Biochemist: How does a nanobody grip a surface that mixes exposed loop backbone, greasy patches and charges of both signs? The target is a DUF1364 domain-containing protein from Pseudomonadota.

Target sequence: MTDLRKLARGQPCQLRLPGICNHDNETTVLAHVKAGWCGSSKPPDICGIWMCSNCHDVFDGRRYSEYSRTELDAEALRALTQQLVWYVRHGVVRW

Starting nanobody: QVQLQESGGGLVQAGGSLRLSCAASGSISILDWMGWYRQAPGKEREQVAGITSSGRIGYADSVKGRFTISRDNDTVYLQMNSLKPEDTAVYYCAADDFSPFSPLLFKSYWGQGTQVTVSS

The predicted pose of the binder on its target:
Amino acid sequence: MTDLRKLARGQPCQLRLPGICNHDNETTVLAHVKAGWCGSSKPPDICGIWMCSNCHDVFDGRRYSEYSRTELDAEALRALTQQLVWYVRHGVVRW
Amino acid sequence: QVQLQESGGGLVQAGGSLRLSCAASGSISILDWMGWYRQAPGKEREQVAGITSSGRIGYADSVKGRFTISRDNDTVYLQMNSLKPEDTAVYYCAADDFSPFSPLLFKSYWGQGTQVTVSS
Repeated sequence: MTDLRKLARGQPCQLRLPGICNHDNETTVLAHVKAGWCGSSKPPDICGIWMCSNCHDVFDGRRYSEYSRTELDAEALRALTQQLVWYVRHGVVRW
Repeated sequence: QVQLQESGGGLVQAGGSLRLSCAASGSISILDWMGWYRQAPGKEREQVAGITSSGRIGYADSVKGRFTISRDNDTVYLQMNSLKPEDTAVYYCAADDFSPFSPLLFKSYWGQGTQVTVSS
């Protein structure tokens, strides 16, 4: 069973928010995306994005930015699709 | 493969202006993101401004209203107005290229840096 949280280590930030991103791969974690997810349970790790610490804080609302939720979710959609392609090409997800 | 070359740095009086430019060359497809970072002695590197291939722009709070980023294909510019001594730093150009077949999803490129010094 592949540990998706371990795979996030060292990866470049997928949000890469202009004016926010630190481009420090050492800070990258798997950040869970809650768009379309309800209740108290966390989304599965496959619904996670590799985010640097700065982008993660903004995305989760711990740090103020002028990015709207709609803008953040659009970048998350792009990031998820790019990561999914990478997962398939590297044998993490079978297709 | 991709080289980034900064120019336009230098010494300037407080309140003055400088324009930095950064040209990407080499084996380039389409760079997803270009931008500027700065690092002053004893401080962490911080993103000053970024611009995506789709035209999304963002700035650090410390430079909003004073700095303007723009992009013409694979060249990025930073117009720096109303400069303060606190803006003194080495400024680095950076760019990201999408690399889905490599162990890292994006390949990041960095320039050598250009010194900006703002005297009081």

Structural biologist: It has to satisfy polar groups while fitting against nonpolar ones. All structures and outcomes here are computed, not measured. Numbering runs sequentially along each chain, without an antibody scheme.

Biochemist: In the binder's CDR3, P100 and F101 lie against target R89, and F106 against target P12, Q14 and R16. How do P100Y, F101D and F106G together affect recognition?

Structural biologist: Predicted recognition improves greatly, making this the incumbent. Y100 spreads over target Q82, V85, W86 and R89, with a backbone hydrogen bond to H90, and D101 forms a salt bridge with R89. G106 gives up most contact, while binder W33 now reaches target R16. Broader packing and charge pairing probably help, but the mutations' shares are inseparable.

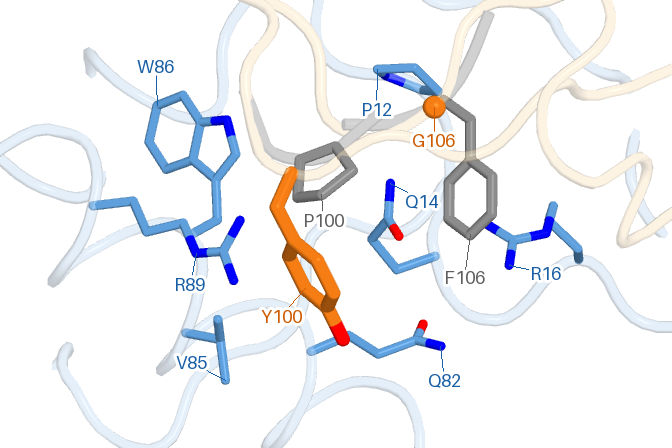
P100Y and F106G near target P12, R16, W86 and R89, with old side chains gray, new ones orange and target residues blue. Each close-up shows one of several predicted models, with close polar atoms joined by dashes; only those that persist from model to model count as bonds in the text.

Biochemist: D32 in CDR1 forms a salt bridge with target R16. Can I order D32E without losing binding?

Structural biologist: Yes, predicted binding improves, and it becomes the incumbent. E32 keeps the bridge and adds a hydrogen bond to target Q82. The extra methylene likely lets the carboxylate reach both.

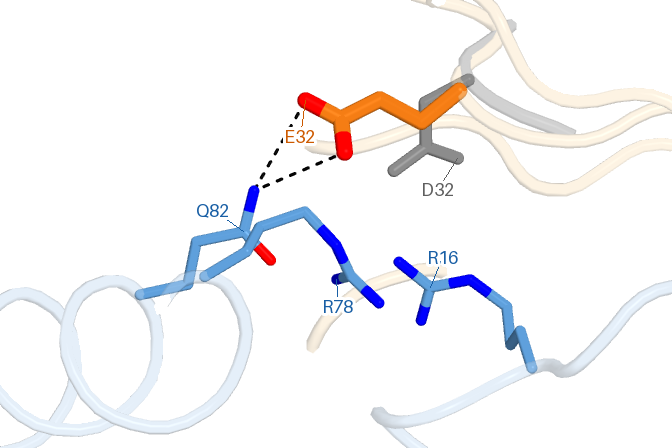
D32E with target R16, R78 and Q82.

Biochemist: In CDR2, G50 grazes target P18 and G19, and I51 grazes P18. CDR3's L104 rests on target Q11 and P12. Would G50L, I51T and L104T be preferred over the incumbent?

Structural biologist: No, the incumbent is predicted to bind far better. L50 meets target P18 and H23, T51 has no stable partner, and T104 keeps its neighbours. Binder W33 and Y37 lose hydrogen bonds to the target backbone, so bulk at 50 may push that loop away.

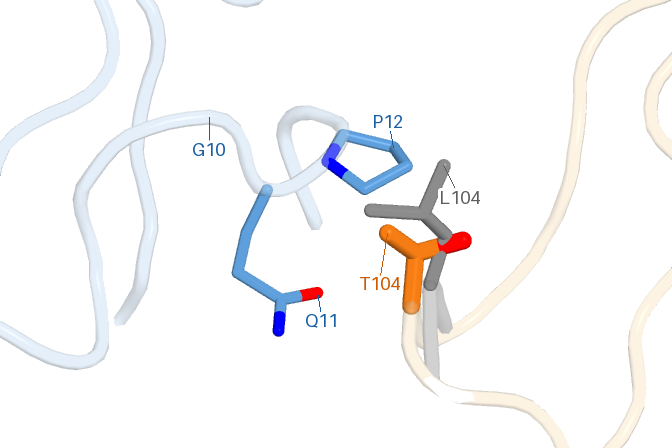
L104T beside target G10, Q11 and P12.

Biochemist: Y59 in CDR2 only brushes target P18 and G19. What is the binding consequence of Y59H?

Structural biologist: Predicted binding is essentially unaltered, so the incumbent stays. H59 just brushes G19, and presumably neither ring contributes much.

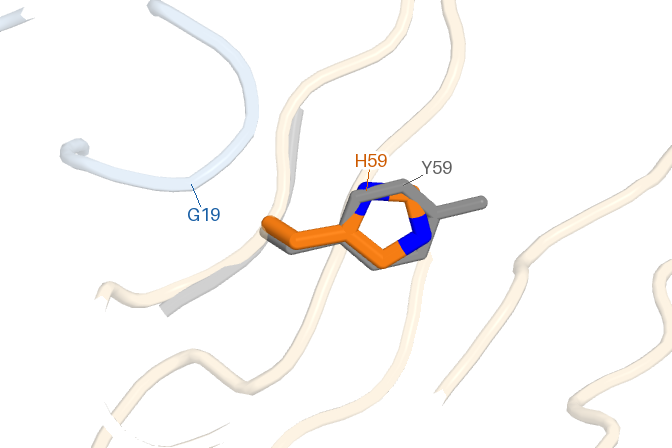
Y59H near target G19.

Biochemist: CDR2's R56 lies on target P18 and Y67 and forms salt bridges with E71 and E75. L104 contacts target Q11 and P12, which G106 skims. What happens to affinity with R56V, L104W and G106S?

Structural biologist: Predicted affinity falls sharply. V56 touches Y67 and E75 but cannot pair with charges. W104 adds target G10 and S106 hydrogen-bonds to target Q14, yet binder E32 loses its bridge to R16. The missing salt bridges are a plausible cause.

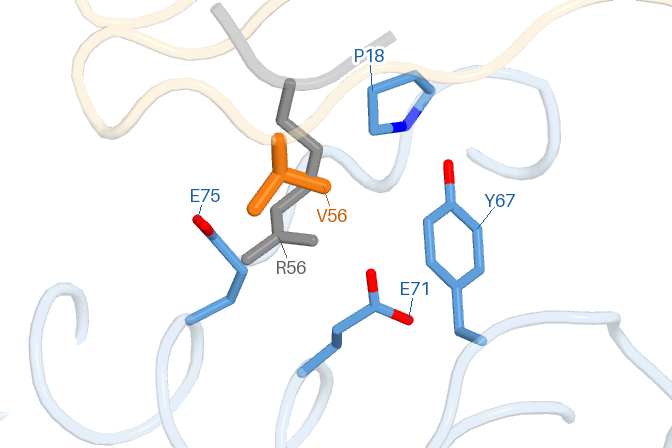
R56V among target P18, Y67, E71 and E75.

Biochemist: I51 and G58 sit lightly against target P18, G58 also against G19 and Y67, and G106 against P12. How does recognition respond to I51Y, G58A and G106N?

Structural biologist: It is predicted to suffer badly. No reliable binding arrangement emerges, so contacts cannot explain it. Every mutation adds bulk, which suggests crowding.

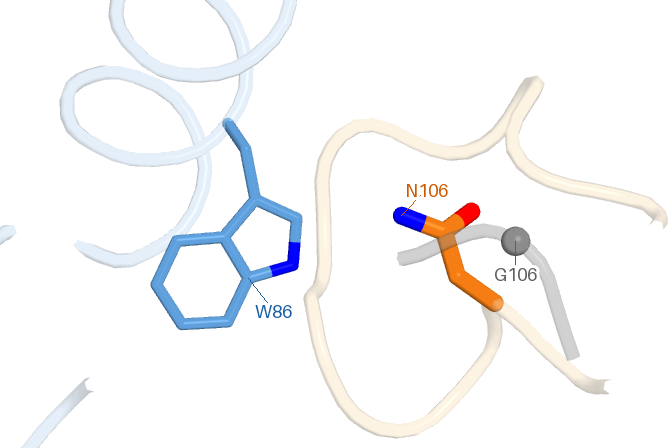
G106N near target W86, with the variant laid onto the earlier design's pose.

Biochemist: In CDR3, F98 contacts target Q82, Y100 covers the helix from Q82 to R89, and S102's backbone bonds to target W86 and H90. Can I safely order F98L, Y100L and S102G?

Structural biologist: Yes, binding should hold steady, though the incumbent remains. L98 hardly reaches Q82 and L100 keeps only R89. G102 preserves both backbone bonds, and D101 gains one to target H90, perhaps offsetting the lost packing.

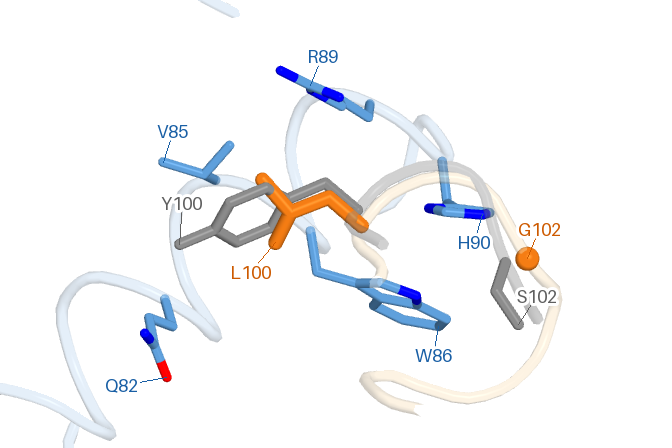
Y100L and S102G with target Q82, V85, W86, R89 and H90.

Biochemist: CDR3's L105 nestles among target Q14, W50, Q83 and W86, its backbone bonded to Q11 and Q14. Would L105F beat the incumbent?

Structural biologist: No, the incumbent is predicted to bind better. F105 keeps the backbone bonds but trades Q83 for Q82, while binder E32 and W33 lose hydrogen bonds to target Q82 and R16. The larger ring probably disturbs its surroundings.

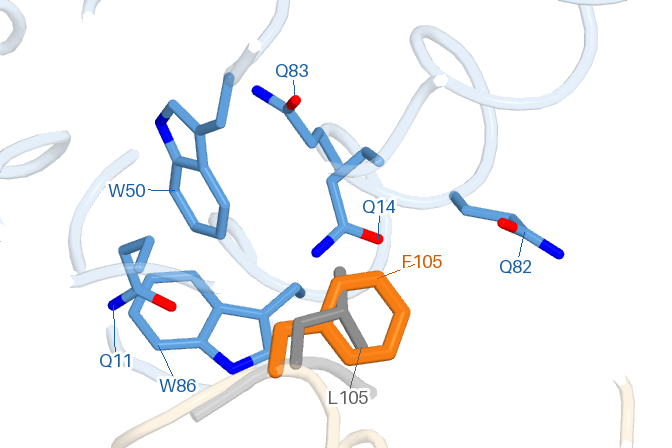
L105F among target Q11, Q14, W50, Q82, Q83 and W86.

Biochemist: CDR2's T52 touches target P18. CDR3's D96 lies against target R16 and hydrogen-bonds to H23, and F98 touches Q82. Summarise binding with T52I, D96R and F98Y.

Structural biologist: It is predicted to be greatly reduced, with no trustworthy pose. Placing arginine beside target R16 could cause repulsion, though this round cannot isolate that.

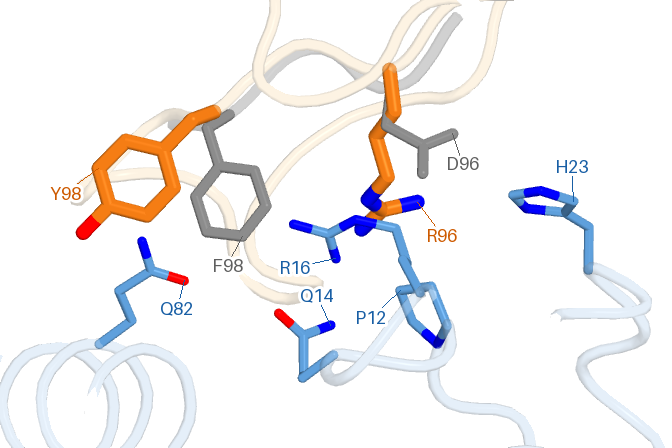
D96R and F98Y near target R16, H23 and Q82.

Biochemist: Y59 skims target P18 and G19, Y100 covers the helix around W86, and L104 rests on Q11 and P12. What do Y59R, Y100Q and L104G do to affinity?

Structural biologist: Predicted affinity drops steeply, and the modelled placement is uncertain. Removing hydrophobic surface at both 100 and 104 may be too costly.

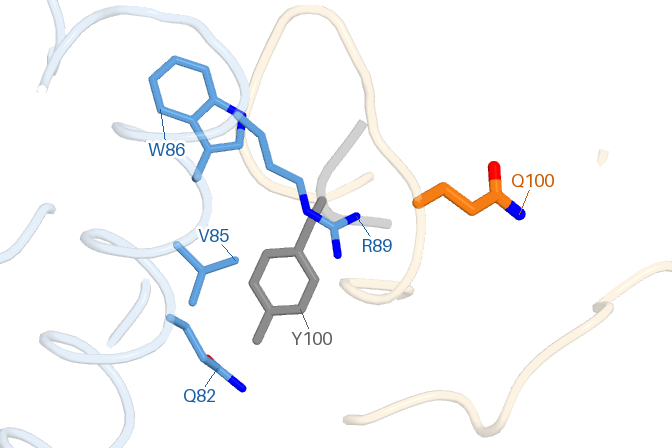
Y100Q by target Q82, V85, W86 and R89, with the variant laid onto the earlier design's pose.

Biochemist: Y59 has those faint contacts, S102 bonds through its backbone to target W86 and H90, and CDR3's S108 grazes target H23. How do Y59F, S102A and S108T affect recognition?

Structural biologist: Predicted recognition improves, and all three join the incumbent. F59 and A102 keep their predecessors' contacts, while T108 sits more fully against H23. Its added methyl may be responsible, but it is not tested alone.

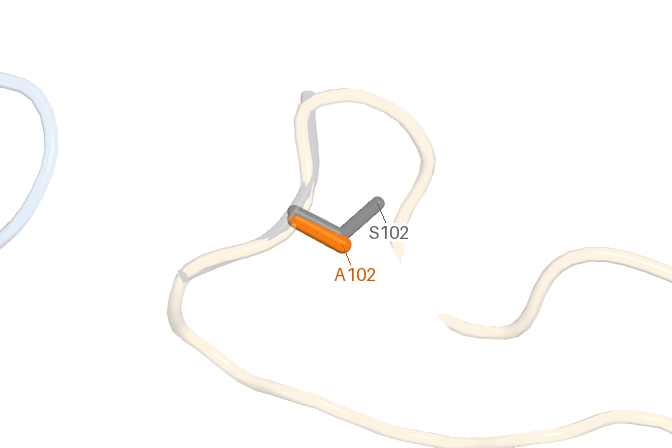
S102A, with no target residue close enough to be drawn.

Biochemist: G50 makes only glancing contact with target P18 and G19. Can I order G50F without losing binding?

Structural biologist: No, binding likely drops a long way, and no convincing pose is found. This mutation stands alone and echoes the round containing G50L, suggesting little room for a large side chain.

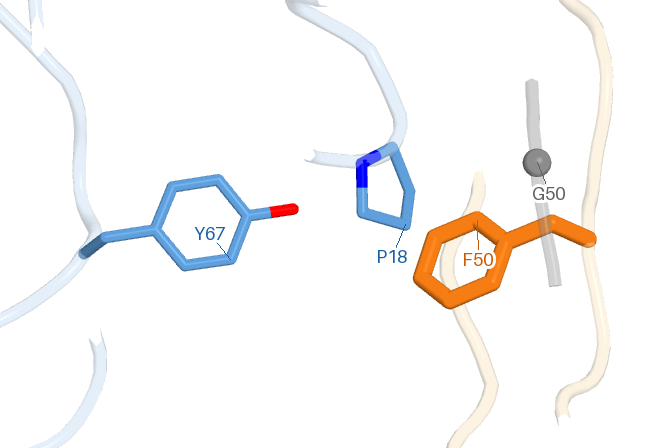
G50F near target P18 and Y67.

Biochemist: G58 skims target P18, G19 and Y67, D101 pairs with target R89, and L104 contacts Q11 and P12. Would G58M, D101G and L104E be preferred?

Structural biologist: No, the incumbent is predicted to bind far better. The variant's placement is unreliable, so crowding at 58, the removed acid at 101 and the new charge at 104 all remain suspects.

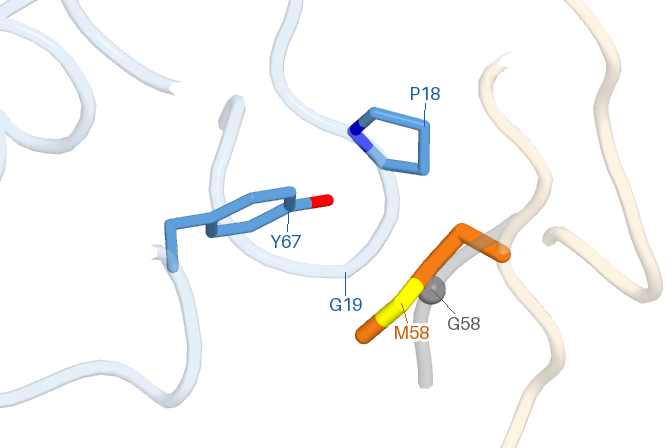
G58M beside target P18, G19 and Y67.

Biochemist: CDR2's I57 brushes target P18 and Y67, Y100 covers the helix, and L105 fills its pocket while bonding to target Q11 and Q14. What follows from I57K, Y100L and L105P?

Structural biologist: Much weaker predicted binding. K57 stays peripheral and L100 touches target V85 and R89. P105 retains only W50 and W86, losing both backbone bonds, and binder P103 loses its bond to Q11. Since Y100L is tolerated in another combination, I suspect the proline, which has no amide hydrogen to donate.

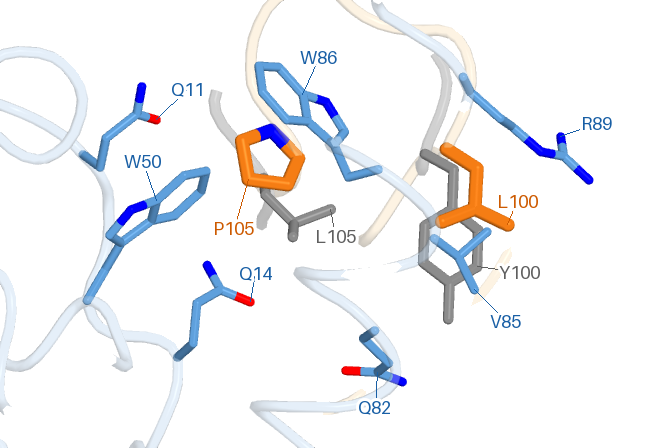
L105P and Y100L with target Q11, Q14, W50, V85, W86 and R89.

Biochemist: A102 holds target W86 and H90 through its backbone. What happens to affinity with A102L?

Structural biologist: Predicted affinity holds steady, and the incumbent stays. L102 makes the same bonds, as serine and glycine do, so the side chain seems to matter little.

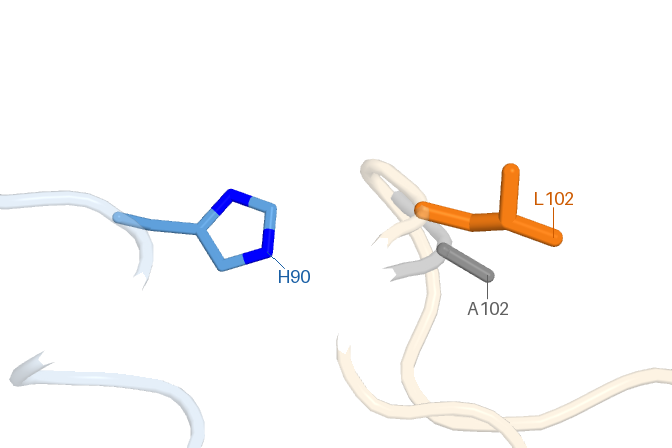
A102L near target H90.

Biochemist: R56 pairs with target E71 and E75, D96 meets R16 and H23, and Y100 covers the helix. How do R56F, D96L and Y100S affect recognition?

Structural biologist: Predicted recognition suffers severely, with no dependable pose. Removing two complementary charges and a broad ring probably costs too much at once.

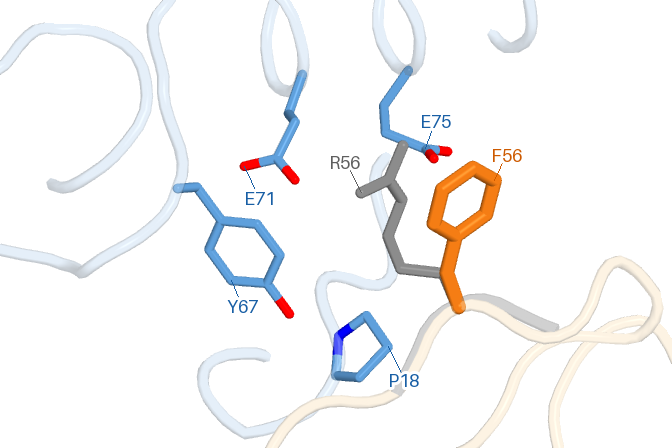
R56F near target P18, Y67, E71 and E75, with the variant laid onto the earlier design's pose.

Biochemist: Which design is best overall?

Structural biologist: The one carrying D32E, Y59F, P100Y, F101D, S102A, F106G and S108T. It has a confidently modelled interface and is predicted to bind far better than the start.

Final sequence: QVQLQESGGGLVQAGGSLRLSCAASGSISILEWMGWYRQAPGKEREQVAGITSSGRIGFADSVKGRFTISRDNDTVYLQMNSLKPEDTAVYYCAADDFSYDAPLLGKTYWGQGTQVTVSS

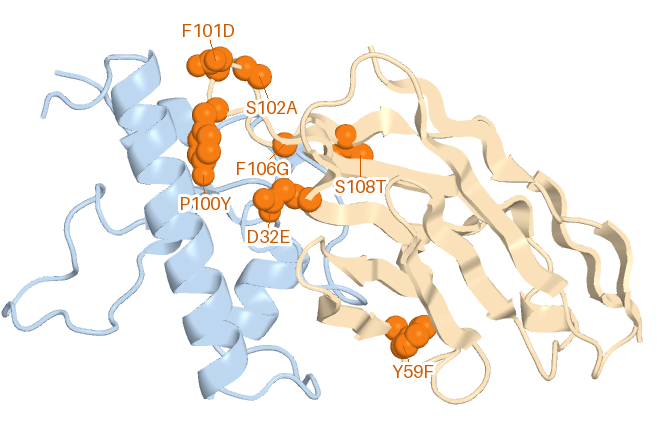
The whole final complex, with the target pale blue, the binder pale orange and side chains that differ from the start as orange spheres.

Biochemist: So what does this target want?

Structural biologist: The predictions favor glutamate at binder 32, reaching target R16. The best design also places D96 by R16 and H23, D101 against R89, R56 against E71 and E75, and K64 against E66, though these are not individually tested.

Leucine at binder 105 suits the pocket by target W50 and W86, with its backbone bonds intact. Tyrosine at 100 covers the helix, although leucine can serve in one combination. Binder W33, Y37 and Q47 hold the backbone of the target loop from R16 to H23, with T108 and W110 against H23. Positions 59 and 102 allow some variety.

The predictions argue against bulk at binder 50 and phenylalanine at 105. Less certainly, they discourage proline at 105, replacing L104, enlarging the glycines at 58 and 106, and removing the paired charges.